Substitutions in a helical minibinder against the putative HNH nuclease YajD

A tryptophan near the end of the target chain offers a broad aromatic surface in a site otherwise rich in arginine. The target is the putative HNH nuclease YajD from Alphaproteobacteria, possibly a single domain of it.

Target sequence: MRKLCAAPGCEDVAAPGKARCPDHQDDQDRRRAARKAAAQATPHAAAARALYADPRWTAAARRFLERHPLCVDCGELGVVEPATDVDHVVPHKGDRQLFWDRSNWQPLCHRCHSRKTAREVWHAHRG

Starting binder, 65 residues: NYEMYEFFYQAKQVFEEEDDIAVIKEEIKDIFEEMKENAPKGGYFSGYDYEDFLEFAFEFYEEER

Here is the predicted structure of the unmutated complex.
Amino acid sequence: MRKLCAAPGCEDVAAPGKARCPDHQDDQDRRRAARKAAAQATPHAAAARALYADPRWTAAARRFLERHPLCVDCGELGVVEPATDVDHVVPHKGDRQLFWDRSNWQPLCHRCHSRKTAREVWHAHRG
Amino acid sequence: NYEMYEFFYQAKQVFEEEDDIAVIKEEIKDIFEEMKENAPKGGYFSGYDYEDFLEFAFEFYEEER
């Protein structure tokens, strides 16, 4: 039995092994490629990649977490959770000075860091 | 980290392009799995929980609506 195309309102048969008919699958593939290219071109990705690759970052972040071992966002909720990440309070967007500004660093667990990043993405496009 | 930003940037675009929640979840999962497979082994992205990423993408999508 053949599956129907997953595209909204489409009644065509999905291509073999695909969720969508050939036309909609091709369109989705183009959209995915365009989204990936745009994401990789952002300052948050393109310029920042070299900053995080600096071996001084890894050492500084480790030392910072040794001195600040608890997630500050969890702490604000009354929860004791180890920090695993050094987060930039104000997004650095590839700016070298803001990246290395120790006053702009905070300790977060993976979950809180992920949530803050999501918020930054959604708020960056408000307007 | 830039990898998390790339994920959420793409997820936001999916929410803007699609209306069916099941389709949205499927596409976002595909994006996450592709990025996880292509990330450096032992790198920052490979240690993250997909369920957290999905939860937060929906949280801010619902907040924006």
């Amino acid at each position: 039995m053949r599956k129907l195309c997953a595209a909204p309102g489409c009644e065509d048969v999905a291509a073999p092994g695909k969720a969508r008919c050939p036309d909609h699958q091709d369109d989705q593939d183009r959209r995915r490629a365009a989204r990936k290219a745009a994401a990789q071109a952002t300052p948050h990705a393109a310029a920042a990649r070299a900053l995080y690759a600096d071996p001084r970052w890894t050492a500084a972040a480790r030392r910072f977490l040794e001195r600040h071992p608890l997630c500050v966002d969890c702490g604000e909720l009354g929860v004791v959770e180890p920090a695993t990440d050094v987060d930039h309070v104000v997004p650095h967007k590839g700016d070298r000075q803001l990246f290395w500004d120790r006053s702009n660093w905070q300790p977060l667990c993976h979950r809180c860091h992920s949530r803050k990043t999501a918020r930054e993405v959604w708020h960056a496009h408000r307007g | 980290n830039y990898e998390m930003y790339e994920f959420f940037y793409q997820a936001k675009q999916v929410f803007e392009e699609e209306d069916d929640i099941a389709v949205i979840k499927e596409e976002i999962k595909d994006i996450f799995e592709e990025m996880k497979e292509n990330a450096p082994k032992g790198g920052y992205f490979s240690g993250y929980d997909y369920e957290d990423f999905l939860e937060f993408a929906f949280e801010f999508y619902e907040e924006e609506r």

All structures and binding outcomes described here are computed rather than measured. The tryptophan is the target's W122, approached by the binder's F8, K12 and F15 in helix 1 and F60 and E64 in helix 3. Acidic residues in all three binder helices pair with basic residues of the target. Substitutions always refer to the binder, and each round is compared with the parent sequence, the best design up to that point.

1. Computed for Y9F, F56W and F60H: much weaker binding. In helix 1, F9 lacks the tyrosine hydroxyl and loses the target's H125. In helix 3, W56 leaves the target's R111, S114 and R115 for H110, while H60 loses R119 and W122. The binder's F8 also parts from W122, so poorer coverage of the tryptophan may contribute.

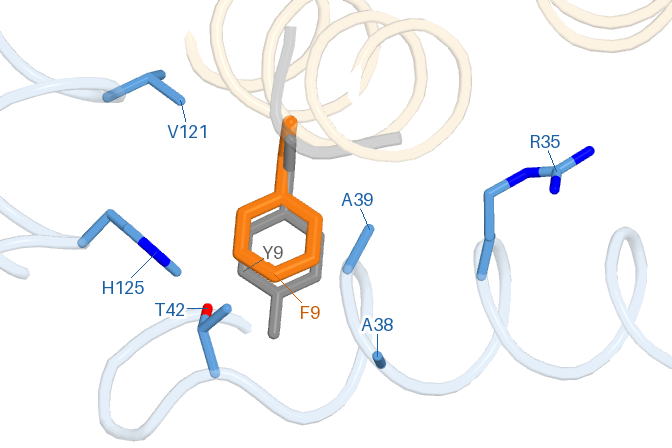
Y9F near the target's A38, A39, T42 and H125, with the old side chain gray, the new one orange and target residues blue. In every panel, a dashed line is a polar contact in that particular model; the discussion ignores those that don't recur across predictions.

2. With M4Q, E6N, Q10D and F56Y, predicted affinity falls sharply. The variant cannot be placed reliably, so only the old contacts are informative. The binder's M4 lies against the target's H113, S114 and T117, and its E6 pairs with R49. Glutamine is more polar than methionine and asparagine has no charge, so both contacts could suffer.

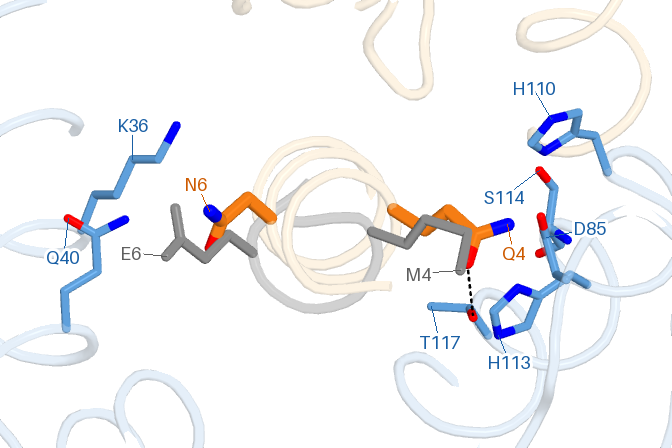
M4Q and E6N with the target's K36, Q40, H113, S114 and T117.

3. Together, E6D, F8N, F15W and E26K greatly lower predicted affinity. The binder's F8 spans the target's S114, T117, A118, V121 and W122, whereas the small, polar N8 reaches only A118 and V121. The shorter D6 loses the R49 salt bridge, W15 stays on W122, and K26 finds no lasting partner. Removing a ring from a largely nonpolar patch is a plausible cause.

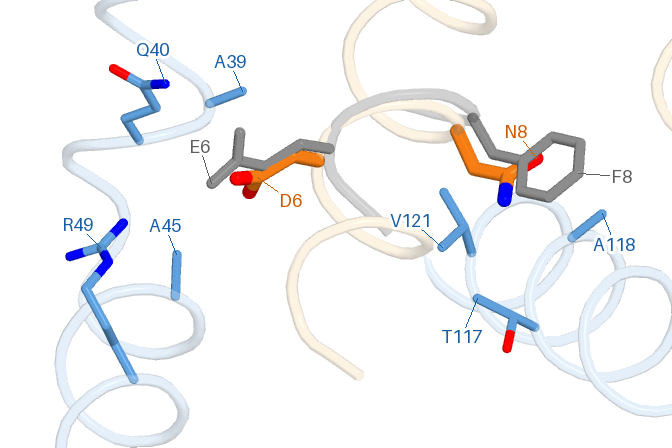
F8N and E6D with the target's Q40, R49, T117, A118 and V121.

4. Following Y9Q, E27H, Y44H and A57W, the target is expected to be bound far worse than by the parent sequence. Q9 gives up the target's A38, A39, T42 and H125 for V121. In helix 2, H27 retains hydrogen bonding but loses the glutamate's salt bridges to R20, R32 and R35. The loop residue H44 loses H113. W57 gains A118, V121 and W122, but the binder's F8 loses W122, suggesting that the rings compete for space.

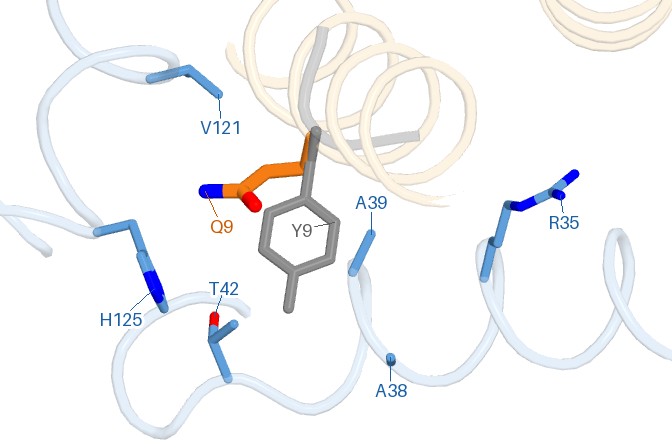
Y9Q with the target's A38, A39, T42, V121 and H125.

5. The A11R, D52E, F60W variant is predicted to lose much of its affinity. No dependable complex emerges. In the parent sequence, A11 only grazes the target's W122, F60 rests against it, and D52 pairs with R111. Larger side chains at 11 and 60 may crowd the tryptophan, although this remains conjecture.

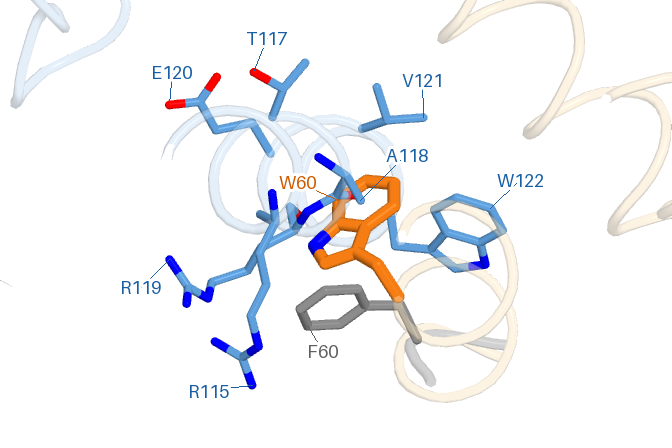
F60W laid onto the earlier design's pose, with the target's R115, A118, R119 and W122.

6. Computed for Y5E, Q10R, F56I and F60A: essentially unaltered binding. E5 trades the target's T42, H44 and V121 for T117, R10 loses R35, and I56 keeps S114 and R115. Even the small A60 still meets A118 and W122. Elsewhere, the binder's E26 gains a salt bridge to R20 as E6 loses its own to R49. The rings at 5, 56 and 60 appear dispensable in this combination, but the parent sequence stands.

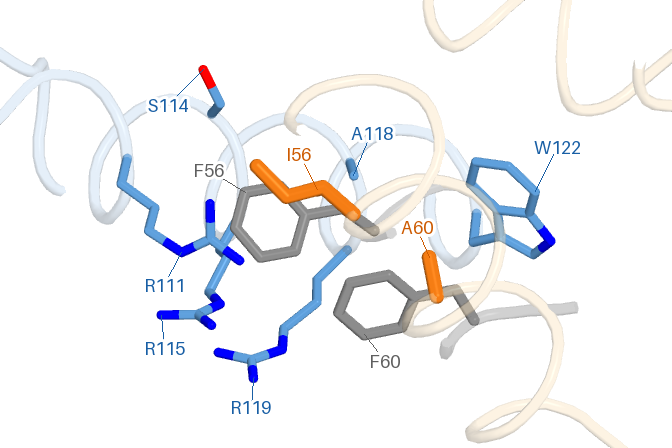
F56I and F60A with the target's R111, S114, R115, A118 and W122.

7. With D30A, P40E and Y61Q, predicted affinity increases. In helix 3, the tyrosine only brushes the target's W122, whereas Q61 lies against it and forms a hydrogen bond. In helix 2, A30 surrenders the R32 salt bridge, but the binder's E26 now pairs with both R20 and R32. Position 40 has no persistent contact before or after, though replacing proline might steady the helix. The credit cannot be divided, and all three substitutions enter the parent sequence.

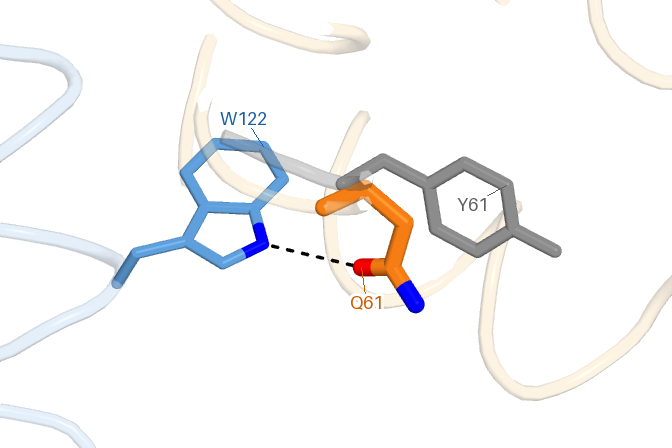
Y61Q beside the target's W122.

8. The substitutions F8L, V14F and E27Y lower predicted affinity steeply. The binding mode is uncertain. Leucine offers less surface than F8 to the target's patch around W122, F14 adds bulk where valine meets R35, and Y27 cannot reproduce the glutamate's salt bridges to R32 and R35. Any of these could be costly.

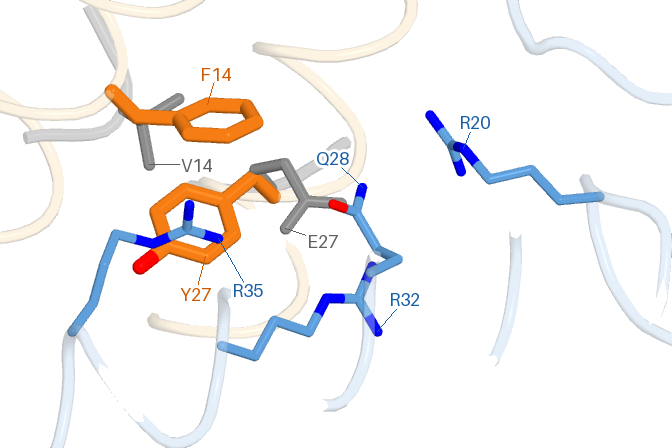
E27Y and V14F laid onto the earlier design's pose, with the target's R20, Q28, R32 and R35.

9. Following Y5N, F8M, E17Y and F60D, binding is expected to be far poorer, and the complex is again unresolved. The variant removes the ring at 8 and the charge with which E17, in helix 1, engages the target's R35. Since alanine at 60 is tolerated in round 6, any harm from D60 more likely reflects placing a charge beside A118 and W122 than losing bulk.

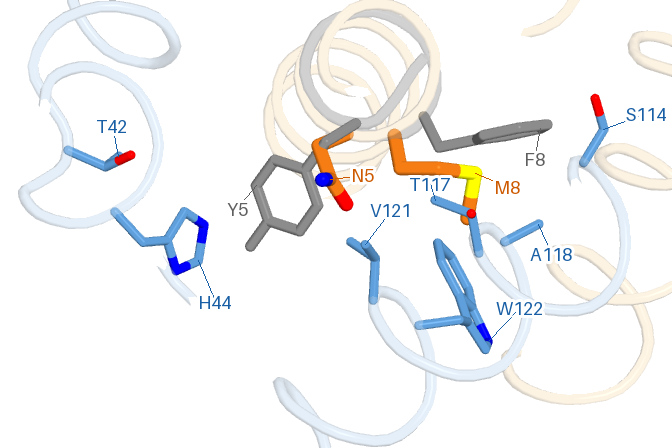
F8M and Y5N with the target's T42, H44, T117, V121 and W122.

10. The V14F, E18P, E63Q variant is predicted to lose affinity heavily. No trustworthy placement is found. In the parent sequence, the loop residue E18 pairs with the target's R31, while E63 has no regular partner. Proline removes that pairing and constrains the backbone. V14F recurs from round 8, which casts suspicion on bulk beside R35 without isolating it.

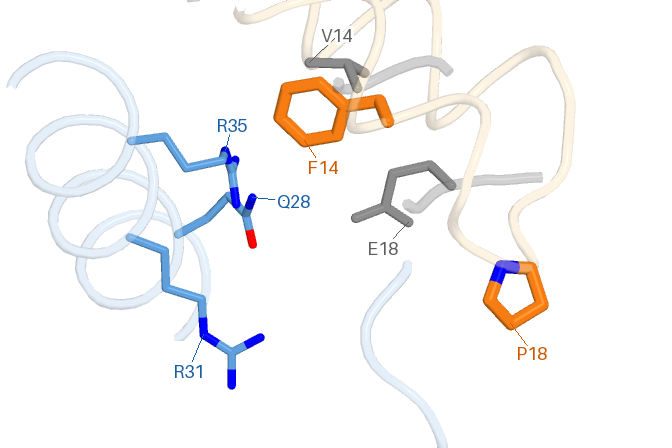
V14F and E18P with the target's Q28, R31 and R35.

11. Computed for N1S, Y5E, Q13L and F60A: tighter binding. L13 keeps the contact with the target's R35, and leucine may suit the aliphatic stem of arginine. A60 retains A118 and W122 but releases R115 and R119, and the binder's E63 now forms a salt bridge with R119. S1 and E5 only skim the target, although the added acid may complement the basic site. Y5E and F60A also occur in the neutral round 6, so their value may depend on context. All four are carried forward.

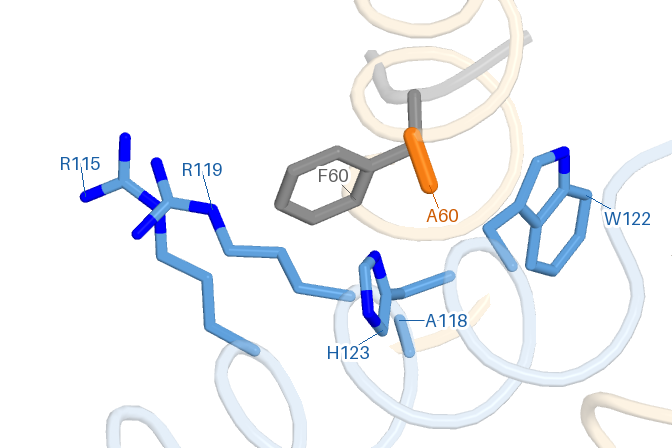
F60A with the target's R115, A118, R119 and W122.

12. With M4L, Q61Y and E64S, predicted affinity is roughly maintained. L4 remains a nonpolar partner for the target's S114 and T117, though it loses H113. Y61 and S64 both contact W122, without the hydrogen bond made by Q61. That bond therefore seems inessential and may not explain the gain in round 7. The parent sequence is retained.

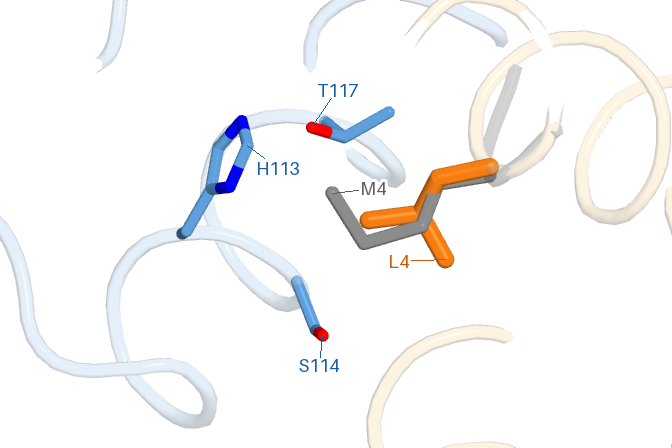
M4L with the target's H113, S114 and T117.

13. In combination, E17L, A57G, E59F and E64K reduce predicted affinity severely. The new contacts cannot be assigned with confidence. The binder loses the acids that pair with the target's R35 (E17) and R115 (E59), and gains a positive charge beside W122. Poorer charge complementarity is a reasonable inference, and glycine may also loosen helix 3.

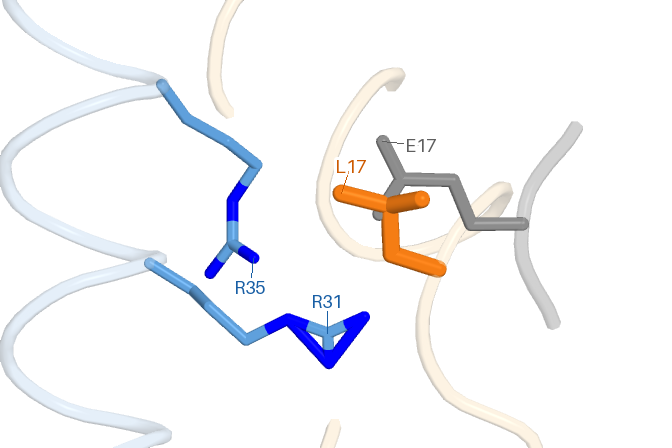
E17L with the target's R31 and R35.

14. Following E6D, Q10N, E17D and E63R, the target is expected to be bound much less well. The binder shifts: D6 pairs with the target's K36 instead of R49, N10 keeps only K36, and D17 reaches Q28 and R32 as well as R35. R63 loses the R119 salt bridge, and the binder's Y9 loses A38 and T42. The new polar contacts apparently do not compensate for the disturbed packing of helix 1.

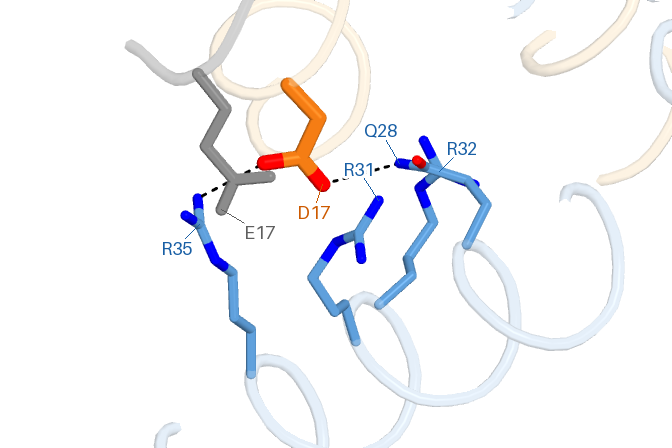
E17D with the target's Q28, R31, R32 and R35.

15. The Y9F, E18D, Y48F variant is predicted to lose affinity, though less drastically. As in round 1, F9 loses the target's H125, and here the binder's K12 does too. The shorter D18 no longer pairs with R31, while F48, in a loop, preserves the H110 contact. The hydroxyl at 9 and the reach at 18 are the likelier explanations.

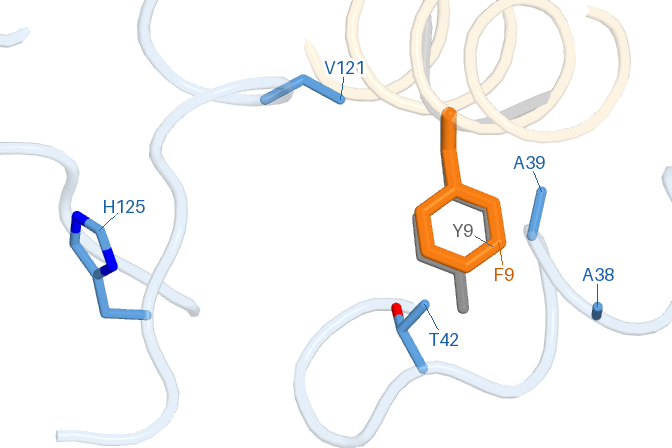
Y9F with the target's A38, A39, T42 and H125.

16. Computed for M4Y, E6L, Y9N and A11W: far weaker binding. Y4 adds a hydrogen bond to the target's D85, but L6 forfeits the R49 salt bridge and N9 makes only glancing contact with A39 and V121. W11 meets W122 while the binder's F8 loses it, echoing the apparent competition in round 4.

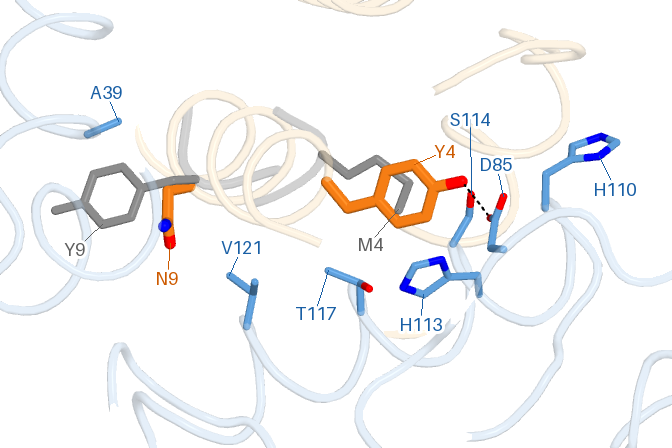
M4Y and Y9N with the target's A39, D85, H113, T117 and V121.

17. With Y2W, E6D and E26Q, predicted affinity stays about the same. In helix 1, W2 keeps the tyrosine's contacts with the target's R49 and Y52. Q26 exchanges the R20 salt bridge for a hydrogen bond, and D6 loses its pairing with R49. Neither salt bridge seems essential, so E6D alone is unlikely to explain rounds 3 and 14. The parent sequence is unchanged.

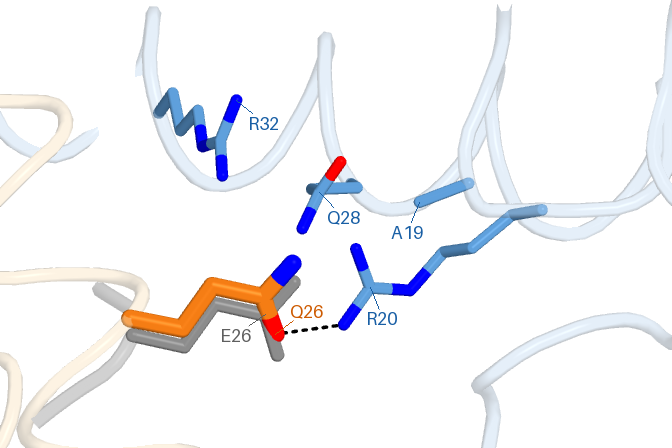
E26Q with the target's A19, R20, Q28 and R32.

The best design comes from round 11 and carries N1S, Y5E, Q13L, D30A, P40E, F60A and Y61Q. Its interface is modelled with confidence, and it is predicted to bind far better than the starting binder.

Final sequence: SYEMEEFFYQAKLVFEEEDDIAVIKEEIKAIFEEMKENAEKGGYFSGYDYEDFLEFAFEAQEEER

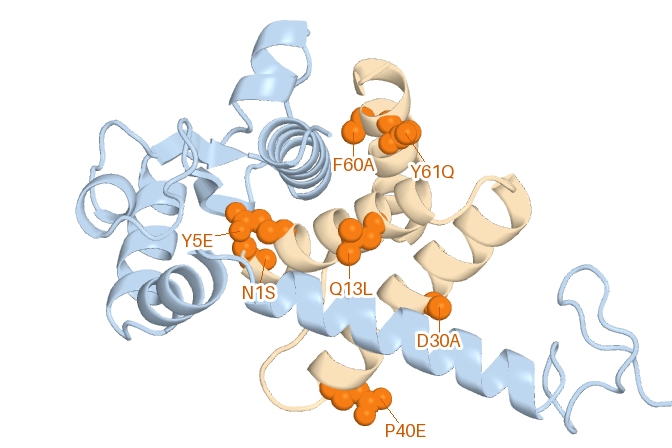
The final complex, with the target pale blue, the binder pale orange and side chains that differ from the start as orange spheres.

Because every round combines substitutions, preferences at single positions remain inferences. The predictions favor a binder with phenylalanine at 8, covering the target's T117, A118, V121 and W122, and tyrosine at 9, reaching from A38 to H125. Every variant replacing either fares worse. They also favor glutamates at binder positions 17, 18 and 27, facing the target's R31, R32 and R35, and the best design keeps acids at 52, 55, 59 and 63 opposite R111, R115 and R119. Methionine or leucine serves at 4, either aromatic ring tested serves at 2, and alanine suffices at 60, while the salt bridges from 6, 26 and 30 appear expendable. The predictions argue against bulky residues at 11 or 57 beside W122, phenylalanine at 14, and replacing acids with bases against this arginine-rich surface.